The target is an immunity MXAN-0049 domain-containing protein from Cystobacterineae, and the sequence used here may be just one domain of it.

Target sequence: MEGQSEPYFILNALRIIRCIDDARCEEVRYWRPEDGDPDKVGQYRVVAGMRIDPSKVGDSHIFRPWGWTVALLVSERLKQVMEEEGITGTKFVEVA

The site runs from a short helical stretch around Asp22 and Ala23, along a strand bearing Glu26, Glu27, Arg29 and Tyr30, to loop residues Arg32, Val41 and Gly42. The binder is an antibody Fv.

Starting design: VH: EVQLVESGGGLVQPKGSLKLSCAASGFTFSRSLMNWVRQAPGKGLEWVARILSKADGYVTYYADSVKDRFTISRDDSQSMLYLQMNNLKTEDTAMYYCVRNNFLYWGQGTSVTVSS VL: DIQMTQSPASLSASVGETVTITCRASGNVAGPVAWFQQKQGKSPQLLVYNADNLADGVPSRFSGSGSGTQYSLKINSLQPEDFGSYYCQHTLSDFPTFGGGTKLEIK

Predicted starting complex, target first:
């Protein structure tokens, strides 16, 4: 039986929140002037064992942290909805 | 809870050597970069040395005041940080603190006195 | 590396006053600046990281601000436990230097 094509969408989390708790992370290192990208200086070059300050997040359910936008952050509520709907292919790590 | 406990301080003569230790617990030591910070009596804080994590190749950095005399090292299997201090000078007299990457967690310090 | 010039070196103030301590970097540190409190005979304690974020458990009367080369720590409505020494530090590079410190004393 031929499968039906469903539409697919780009998920682009537009909200960017300055929420990384540098003090509680296992390691943070920053882009420096000598690293060759002046637009990135002061942003994160390394974030290991990420922790966030949840008081900065407000009501957001899906967003990216300022300076480390390779990460996609979701609320516990959104994680639960995805799990209830049987969505697979995700791994969640608690950061708050 | 994160804990950092320094040891190995004491009285030593100029040109002598001393090795400081820091026992770490409550976090994944091998994933954290580590620092030594010192404070001479009645003076301010001075950053001394840094060693990066295993993932970053254990690269080391030193303040100019201690370069070529001090060696920072670590043993990840024992969760230990070390500072080997050679050719000690009276200006190295200080409280030495073991400090994790983000400077939230400091040890209580170990005292080093370099005096004739 | 970047030097942190902290002022004033000492400051006398009364309980209930508001004080500001400043720190100037010799080059652009782009935000990763920390502030520490050190009470007599104790290890330093982090107050502020990344210029304006309060560390966990720090009273809201403390605040940090600044960008580029100029950074400040403000203490509103001083309490008796706030007297001691304060240090700024840049954390941008692998040479995280401290300012010279400010001793805050009771007037």
């Amino acid at each position: 039986m031929e499968g039906q094509s469903e539409p697919y969408f780009i998920l682009n989390a537009l909200r960017i929140i300055r929420c990384i708790d540098d003090a509680r992370c296992e390691e943070v290192r920053y882009w420096r002037p000598e690293d060759g990208d002046p637009d990135k200086v002061g942003q994160y070059r390394v974030v290991a064992g990420m922790r966030i300050d949840p008081s900065k997040v407000g009501d957001s359910h899906i967003f990216r942290p300022w300076g480390w936008t390779v990460a996609l952050l979701v609320s516990e509520r959104l994680k639960q909805v995805m799990e209830e709907e049987g969505i697979t292919g995700t791994k969640f790590v608690e950061v708050a | 809870e994160v804990q950092l406990v320094e040891s190995g301080g004491g009285l030593v003569q100029p040109k002598g050597s001393l090795k400081l230790s820091c026992a770490a617990s409550g976090f994944t030591f091998s994933r954290s970069l580590m620092n030594w910070v010192r404070q001479a009596p009645g003076k301010g804080l001075e950053w001394v040395a840094r060693i990066l994590s295993k993932a970053d190749g254990y690269v080391t950095y030193y303040a100019d005041s201690v370069k070529d005399r001090f060696t920072i090292s670590r043993d990840d299997s024992q969760s230990m940080l070390y500072l080997q201090m050679n050719n000690l000078k009276t200006e190295d007299t200080a409280m030495y603190y073991c400090v994790r990457n983000n400077f939230l967690y400091w040890g209580q310090g170990t005292s080093v006195t370099v005096s004739s | 590396d970047i030097q942190m010039t902290q002022s004033p070196a000492s400051l006398s103030a009364s309980v209930g006053e508001t004080v500001t301590i400043t720190c100037r970097a010799s080059g652009n540190v782009a935000g990763p600046v920390a502030w520490f409190q050190q009470k007599q005979g104790k290890s330093p304690q982090l107050l502020v990281y990344n210029a304006d974020n309060l560390a966990d458990g720090v009273p809201s009367r403390f605040s940090g601000s600044g960008s580029g080369t100029q950074y400040s720590l403000k203490i509103n409505s001083l309490q008796p436990e706030d007297f001691g020494s304060y240090y700024c530090q840049h954390t941008l590079s692998d040479f995280p230097t401290f300012g010279g410190g400010t001793k805050l004393e009771i007037k």

Heavy- and light-chain residues carry the prefixes H: and L:, numbered sequentially along each chain, and unprefixed residues belong to the target. Nothing here is assayed; all structures and binding effects are model predictions. Each mutant is built on and compared with the current lead, initially the starting design.

The first mutant, with arginine in place of L:Pro32 and glutamate in place of L:Asp94, is worth a look because predicted binding hardly moves. Proline rests against Tyr30 and Gly42; arginine keeps the Tyr30 contact, hydrogen-bonds to the Gly42 backbone and forms a salt bridge with Asp22. Glutamate retains aspartate's salt bridge to Arg29 but loses the one to Arg32, and L:Leu92 slips off Tyr30. Gains and losses may cancel, and neither replacement is kept.

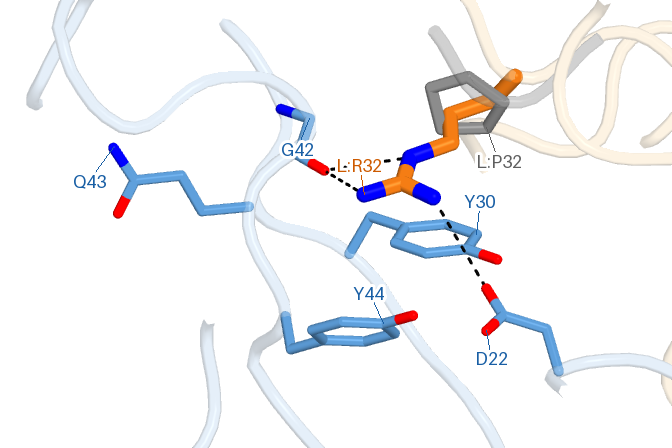
Arginine in place of L:Pro32 near Asp22, Tyr30 and Gly42, with the old side chain gray, the new one orange and target residues blue. These views use one predicted model apiece and draw its polar contacts as dashes; the text follows the consensus of the predictions, so the two can differ.

If you put leucine in place of H:Arg100 and phenylalanine in place of L:Leu92, predicted binding drops sharply. No reliable pose emerges, so the new contacts are unknown. In the current lead, the arginine hydrogen-bonds to the Cys25 backbone, which a leucine side chain cannot do, and L:Leu92 lies against Tyr30, where a rigid ring might fit poorly.

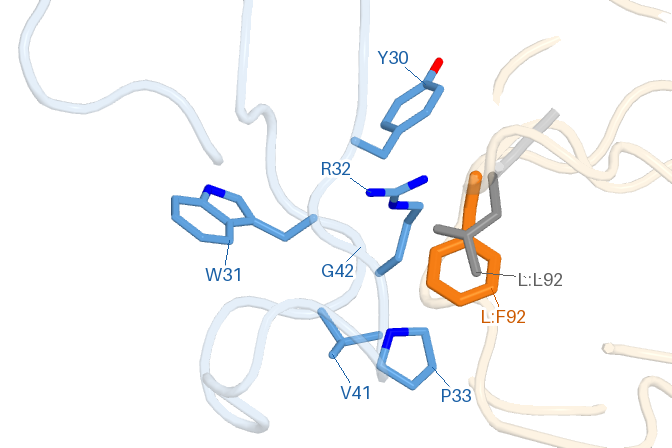
Phenylalanine in place of L:Leu92, with Tyr30, Trp31 and Arg32.

Bearing methionine in place of H:Arg100 and isoleucine in place of L:Leu92, the binder is expected to bind far less strongly. Again the pose is uncertain. Methionine is long and flexible but lacks arginine's hydrogen-bond donors, while isoleucine branches closer to the backbone than leucine and may meet Tyr30 differently. Either replacement could be responsible.

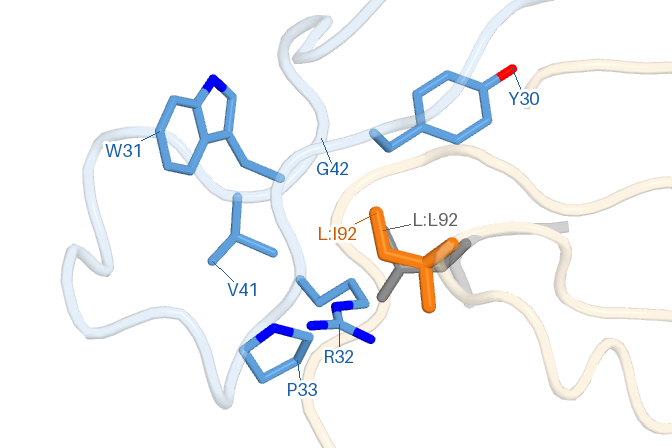
Isoleucine in place of L:Leu92, with Tyr30, Val41 and Gly42.

With aspartate in place of L:Asn53 and glutamate in place of L:Ser93, the modelled complex seems much more loosely bound. The asparagine hydrogen-bonds to Lys56 and the serine touches Arg32, so acids look like natural partners. Yet the mutant has no dependable pose, and these contacts do not explain why.

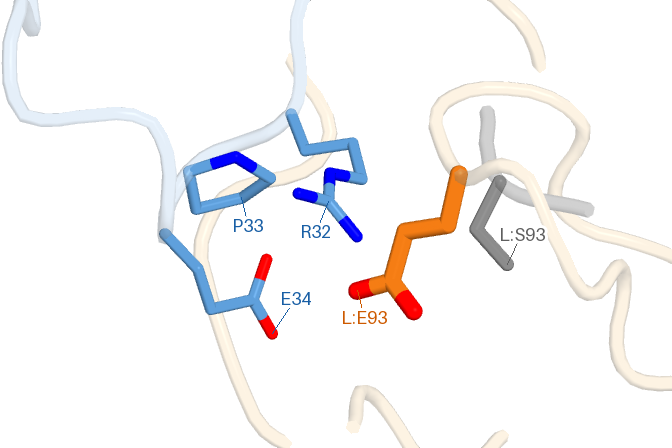
Glutamate in place of L:Ser93, with Arg32, Pro33 and Glu34.

Given proline in place of L:Tyr49 and tyrosine in place of L:Leu92, the binder is predicted to hold the target far less tightly. It cannot be placed with confidence. L:Tyr49, a framework residue, hydrogen-bonds to Asp21 and lies across Asp21, Asp22 and Ala23. Proline offers neither that reach nor a donor and may distort the framework, while the new tyrosine adds bulk near Tyr30.

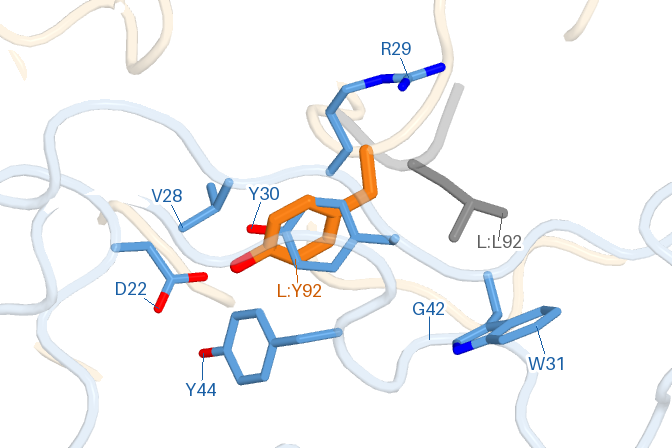
Tyrosine in place of L:Leu92, laid onto the earlier design's pose, with Arg29, Tyr30 and Trp31.

Model output for histidine in place of L:Tyr49 and asparagine in place of L:Thr91: essentially unaltered binding. Histidine reproduces both the hydrogen bond to Asp21 and the packing along Asp21 to Ala23, suggesting that another polar ring can serve here. Asparagine, like threonine, only grazes Tyr30. The current lead stays.

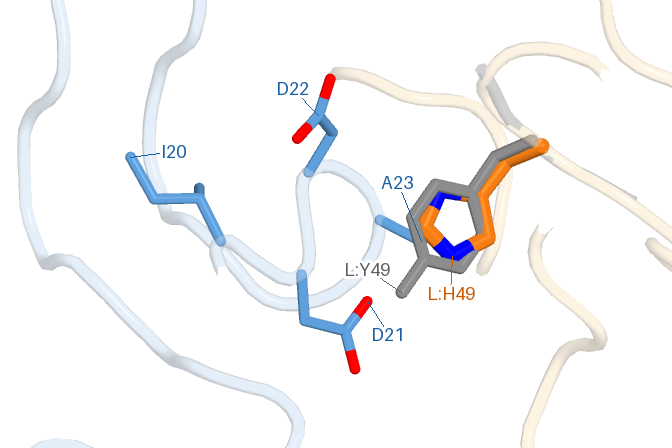
Histidine in place of L:Tyr49, with Asp21, Asp22 and Ala23.

Proline in place of H:Thr28 with valine in place of L:Leu92 merits a look, because the pair severely impairs predicted binding. No convincing pose is found. The threonine only brushes Glu26, though proline would remove its backbone NH and constrain the loop. Valine is shorter than leucine and may fall short of Tyr30.

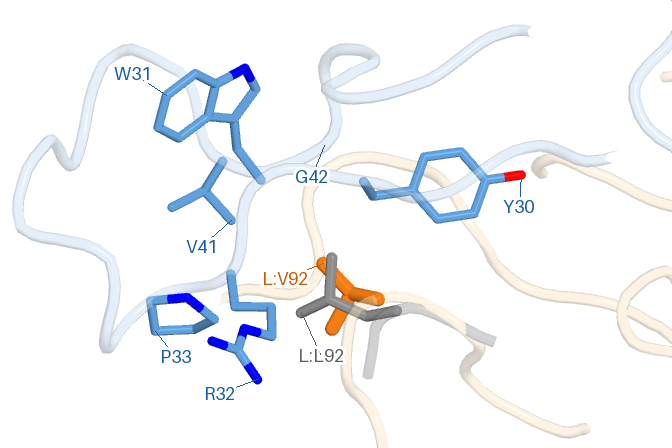
Valine in place of L:Leu92, with Tyr30, Arg32 and Val41.

If you put arginine in place of H:Ser32 and glycine in place of L:Leu92, computed binding goes far down. The pose is again unresolved. The small serine hydrogen-bonds to the Glu26 backbone, where arginine may lack room, and glycine leaves no side chain to cover Tyr30. Every L:Leu92 replacement so far accompanies a large predicted loss, which implicates the leucine, although each has a partner replacement.

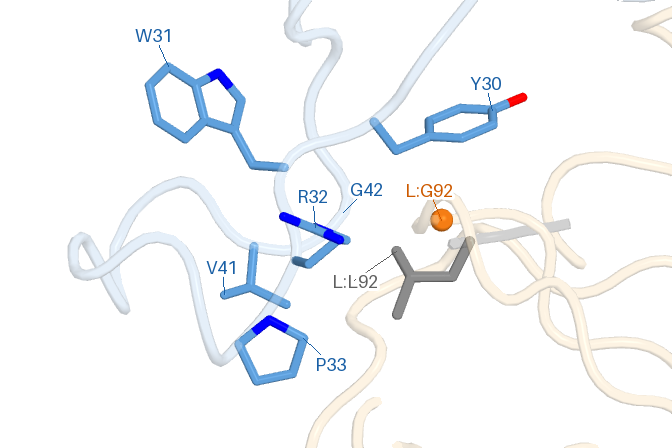
Glycine in place of L:Leu92, with Tyr30, Trp31 and Gly42.

Bearing serine in place of H:Leu104 and lysine in place of L:Tyr49, the binder is predicted to bind much more weakly. The model settles on no trustworthy pose. Both original residues cover Ala23. Serine is probably too short for that, and lysine, though attractive to acids, lacks the flat ring that tyrosine and histidine share.

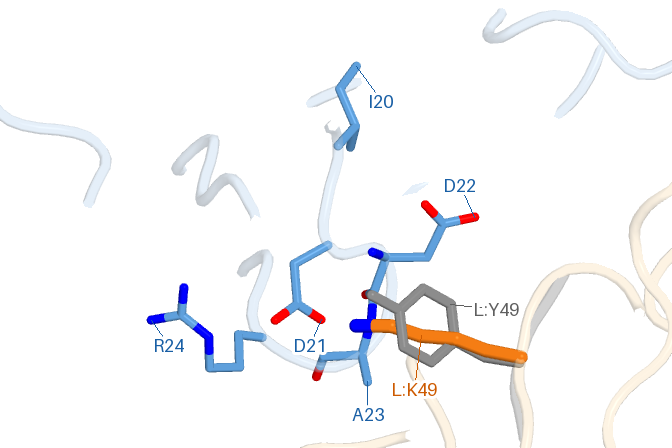
Lysine in place of L:Tyr49, laid onto the earlier design's pose, with Asp21, Asp22 and Ala23.

With serine in place of H:Asp56 and glutamate in place of L:Asp94, the modelled complex seems more tightly bound. H:Asp56 forms a salt bridge with Arg29 but sits close to the like-charged Glu27. Serine, whose hydroxyl both donates and accepts, hydrogen-bonds to both. L:Glu94 again lies against Arg29, keeping that salt bridge and giving up the one to Arg32. A backbone-to-backbone hydrogen bond also appears between H:Leu33 and Glu26. Relief of repulsion is a plausible cause, though neither replacement is tested alone. Both carry forward into the current lead.

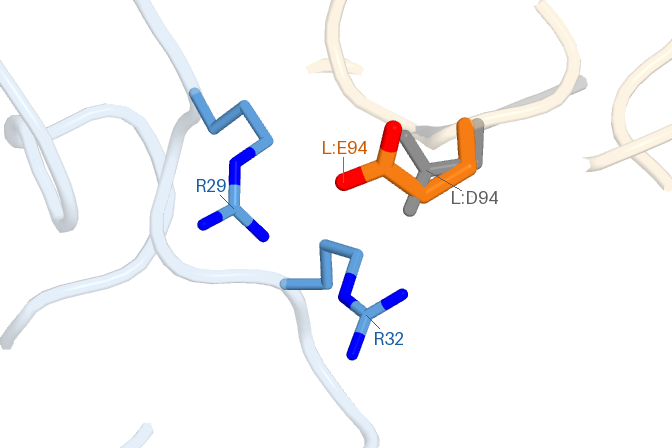
Glutamate in place of L:Asp94, with Arg29 and Arg32.

Given lysine in place of H:Leu104 and glycine in place of L:Ala30, the binder is expected to bind about as tightly as the current lead. Lysine keeps leucine's contact with Ala23 and extends to Arg24, presumably through its long hydrocarbon stem. Glycine reduces alanine's packing against Val41 to a glancing touch. Neither is adopted.

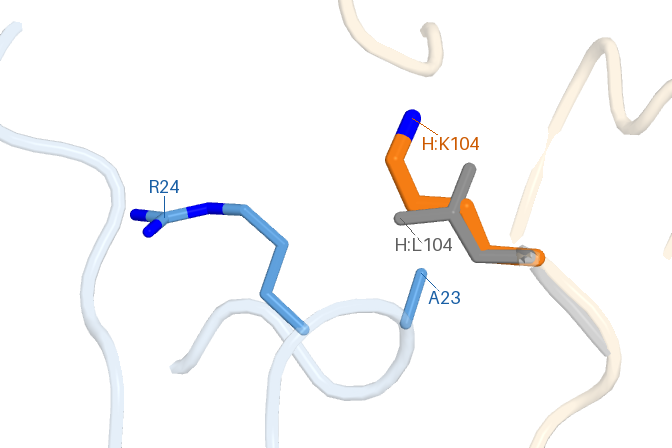
Lysine in place of H:Leu104, with Ala23 and Arg24.

Model output for arginine in place of H:Ser32 and glycine in place of H:Ser53: greatly impaired binding. No firm pose is available. In the current lead, H:Ser32 only skims Glu26 and Glu27, while H:Ser53 holds Glu27 through both backbone and side chain. Glycine removes that hydroxyl, and arginine may again crowd the strand.

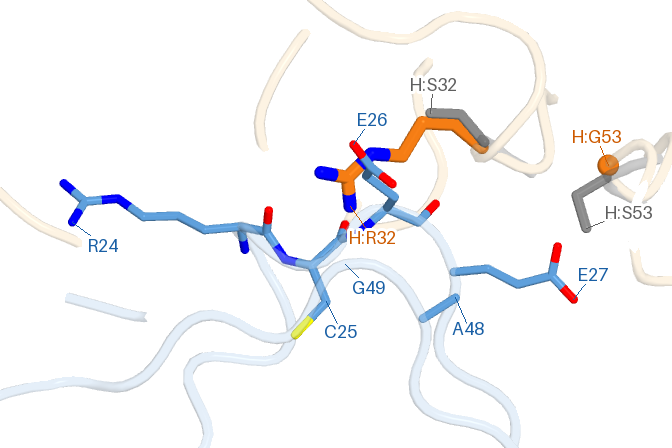
Arginine in place of H:Ser32 and glycine in place of H:Ser53, laid onto the earlier design's pose, with Cys25, Glu26 and Glu27.

Glycine in place of H:Asn102 with lysine in place of L:Pro32 deserves a look, because the pair improves predicted binding. The asparagine hydrogen-bonds to Tyr30 and the Asp22 backbone, whereas glycine makes only faint contact with Asp22 and Ala23. However, neighbouring H:Asn101 now bonds to the Asp22 backbone, perhaps because the loop can settle differently. Lysine preserves proline's packing on Tyr30 and Gly42 and adds a hydrogen bond to the Gly42 backbone. Arginine makes that bond in the first mutant without a net gain, so it alone may not explain the result. Meanwhile, the H:Thr28 backbone bonds to Glu26, and H:Ser32 settles against it. Both replacements join the current lead.

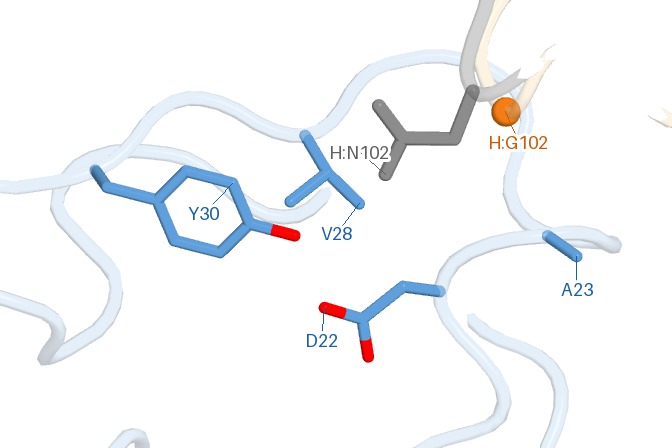
Glycine in place of H:Asn102, with Asp22, Ala23 and Tyr30.

If you put glutamate in place of H:Ser32 and isoleucine in place of H:Leu104, predicted binding falls steeply. Glutamate touches Glu26 as serine does, but brings like charges together, and the bonds from the H:Thr28 and H:Leu33 backbones to Glu26 disappear. Isoleucine keeps Ala23 but loses the contact leucine now has with Arg24. Repulsion probably contributes, though the isoleucine may too.

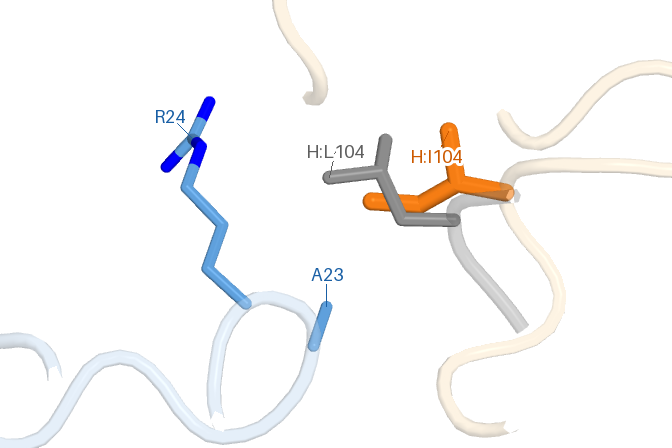
Isoleucine in place of H:Leu104, with Ala23 and Arg24.

Bearing alanine in place of H:Thr28 and isoleucine in place of H:Leu104, the binder is modelled to bind far less strongly. Alanine scarcely reaches Glu26, and the backbone hydrogen bond there is gone, as is the H:Asn101 bond to Asp22. Isoleucine retains both Ala23 and Arg24 this time, so its contacts reveal no fault. Its presence in both this loss and the previous one still makes its branching suspect.

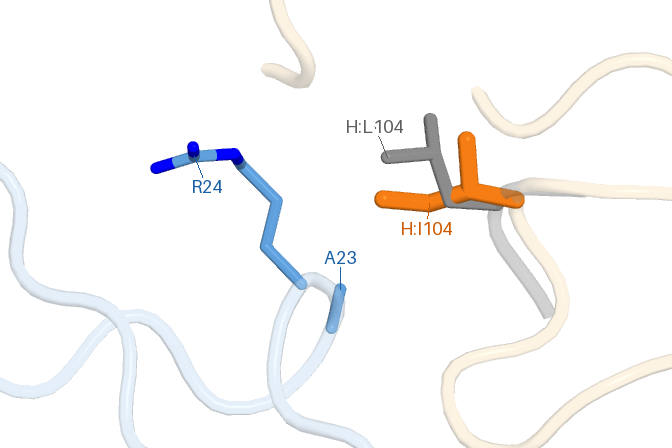
Isoleucine in place of H:Leu104, shown beside Ala23 and Arg24.

With asparagine in place of H:Leu33 and tyrosine in place of H:Leu52, the computed complex seems more loosely bound. Both leucines lie against Arg29. Asparagine keeps the backbone bond to Glu26 and adds one to Glu27 but leaves Arg29, while tyrosine spans Glu27 and Arg29. H:Ser56 loses its bond to Arg29, and L:Glu94 stops packing against it despite gaining a salt bridge to Arg32. A looser fit around Arg29 may outweigh the new polar contacts, and the current lead stands.

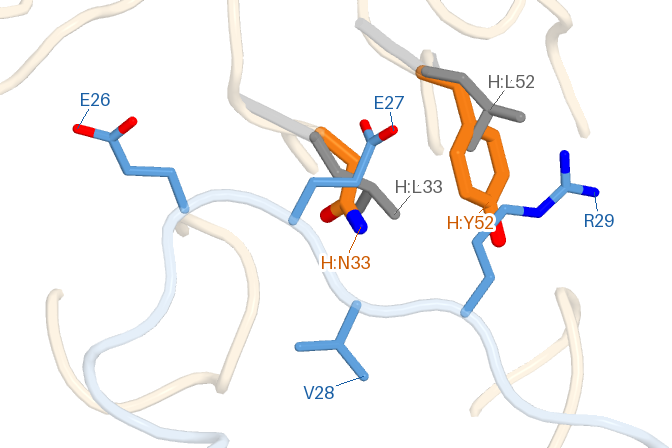
Asparagine in place of H:Leu33 and tyrosine in place of H:Leu52, with Glu26, Glu27 and Arg29.

The best design overall carries H:Ser56, H:Gly102, L:Lys32 and L:Glu94. It is predicted to bind far better than the starting design, with moderate confidence in its interface.

Final design: VH: EVQLVESGGGLVQPKGSLKLSCAASGFTFSRSLMNWVRQAPGKGLEWVARILSKASGYVTYYADSVKDRFTISRDDSQSMLYLQMNNLKTEDTAMYYCVRNGFLYWGQGTSVTVSS VL: DIQMTQSPASLSASVGETVTITCRASGNVAGKVAWFQQKQGKSPQLLVYNADNLADGVPSRFSGSGSGTQYSLKINSLQPEDFGSYYCQHTLSEFPTFGGGTKLEIK

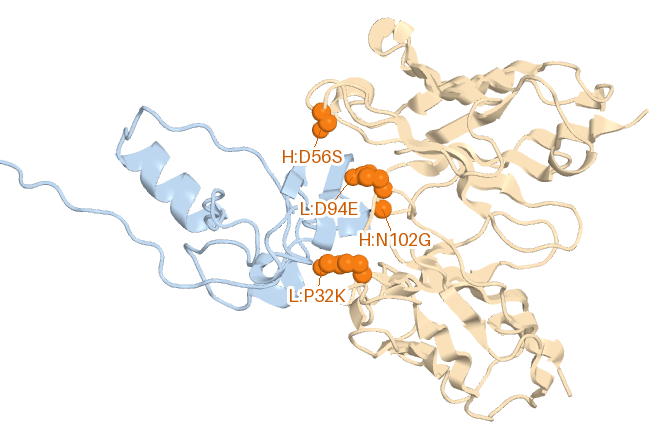
The whole final complex, with the target pale blue, the binder pale orange and side chains that differ from the start as orange spheres.

The predictions favor a binder that grips the Glu26 to Tyr30 strand, though paired replacements leave individual contributions uncertain. Glu26 takes a salt bridge from H:Arg31 and bonds from the H:Thr28 and H:Leu33 backbones, with a small neutral residue at H:32. Glu27 suits the hydroxyls of H:Ser53 and H:Ser56. Arg29 suits leucines at H:33 and H:52 and an acid at L:94, while Tyr30 suits leucine at L:92 and lysine at L:32. H:Arg100 and H:Asn101 supply hydrogen bonds to exposed target backbone, with glycine beside them at H:102. The Asp21 to Arg24 stretch favors a polar ring at L:49 and leucine or lysine at H:104.

The same predictions argue against acids beside Glu26 or Glu27, bulk at H:32, nonpolar replacements for H:Arg100, short or beta-branched residues at H:104, and disturbing L:Leu92. They also give no support to adding acids at L:53 and L:93 merely because a positive charge lies nearby.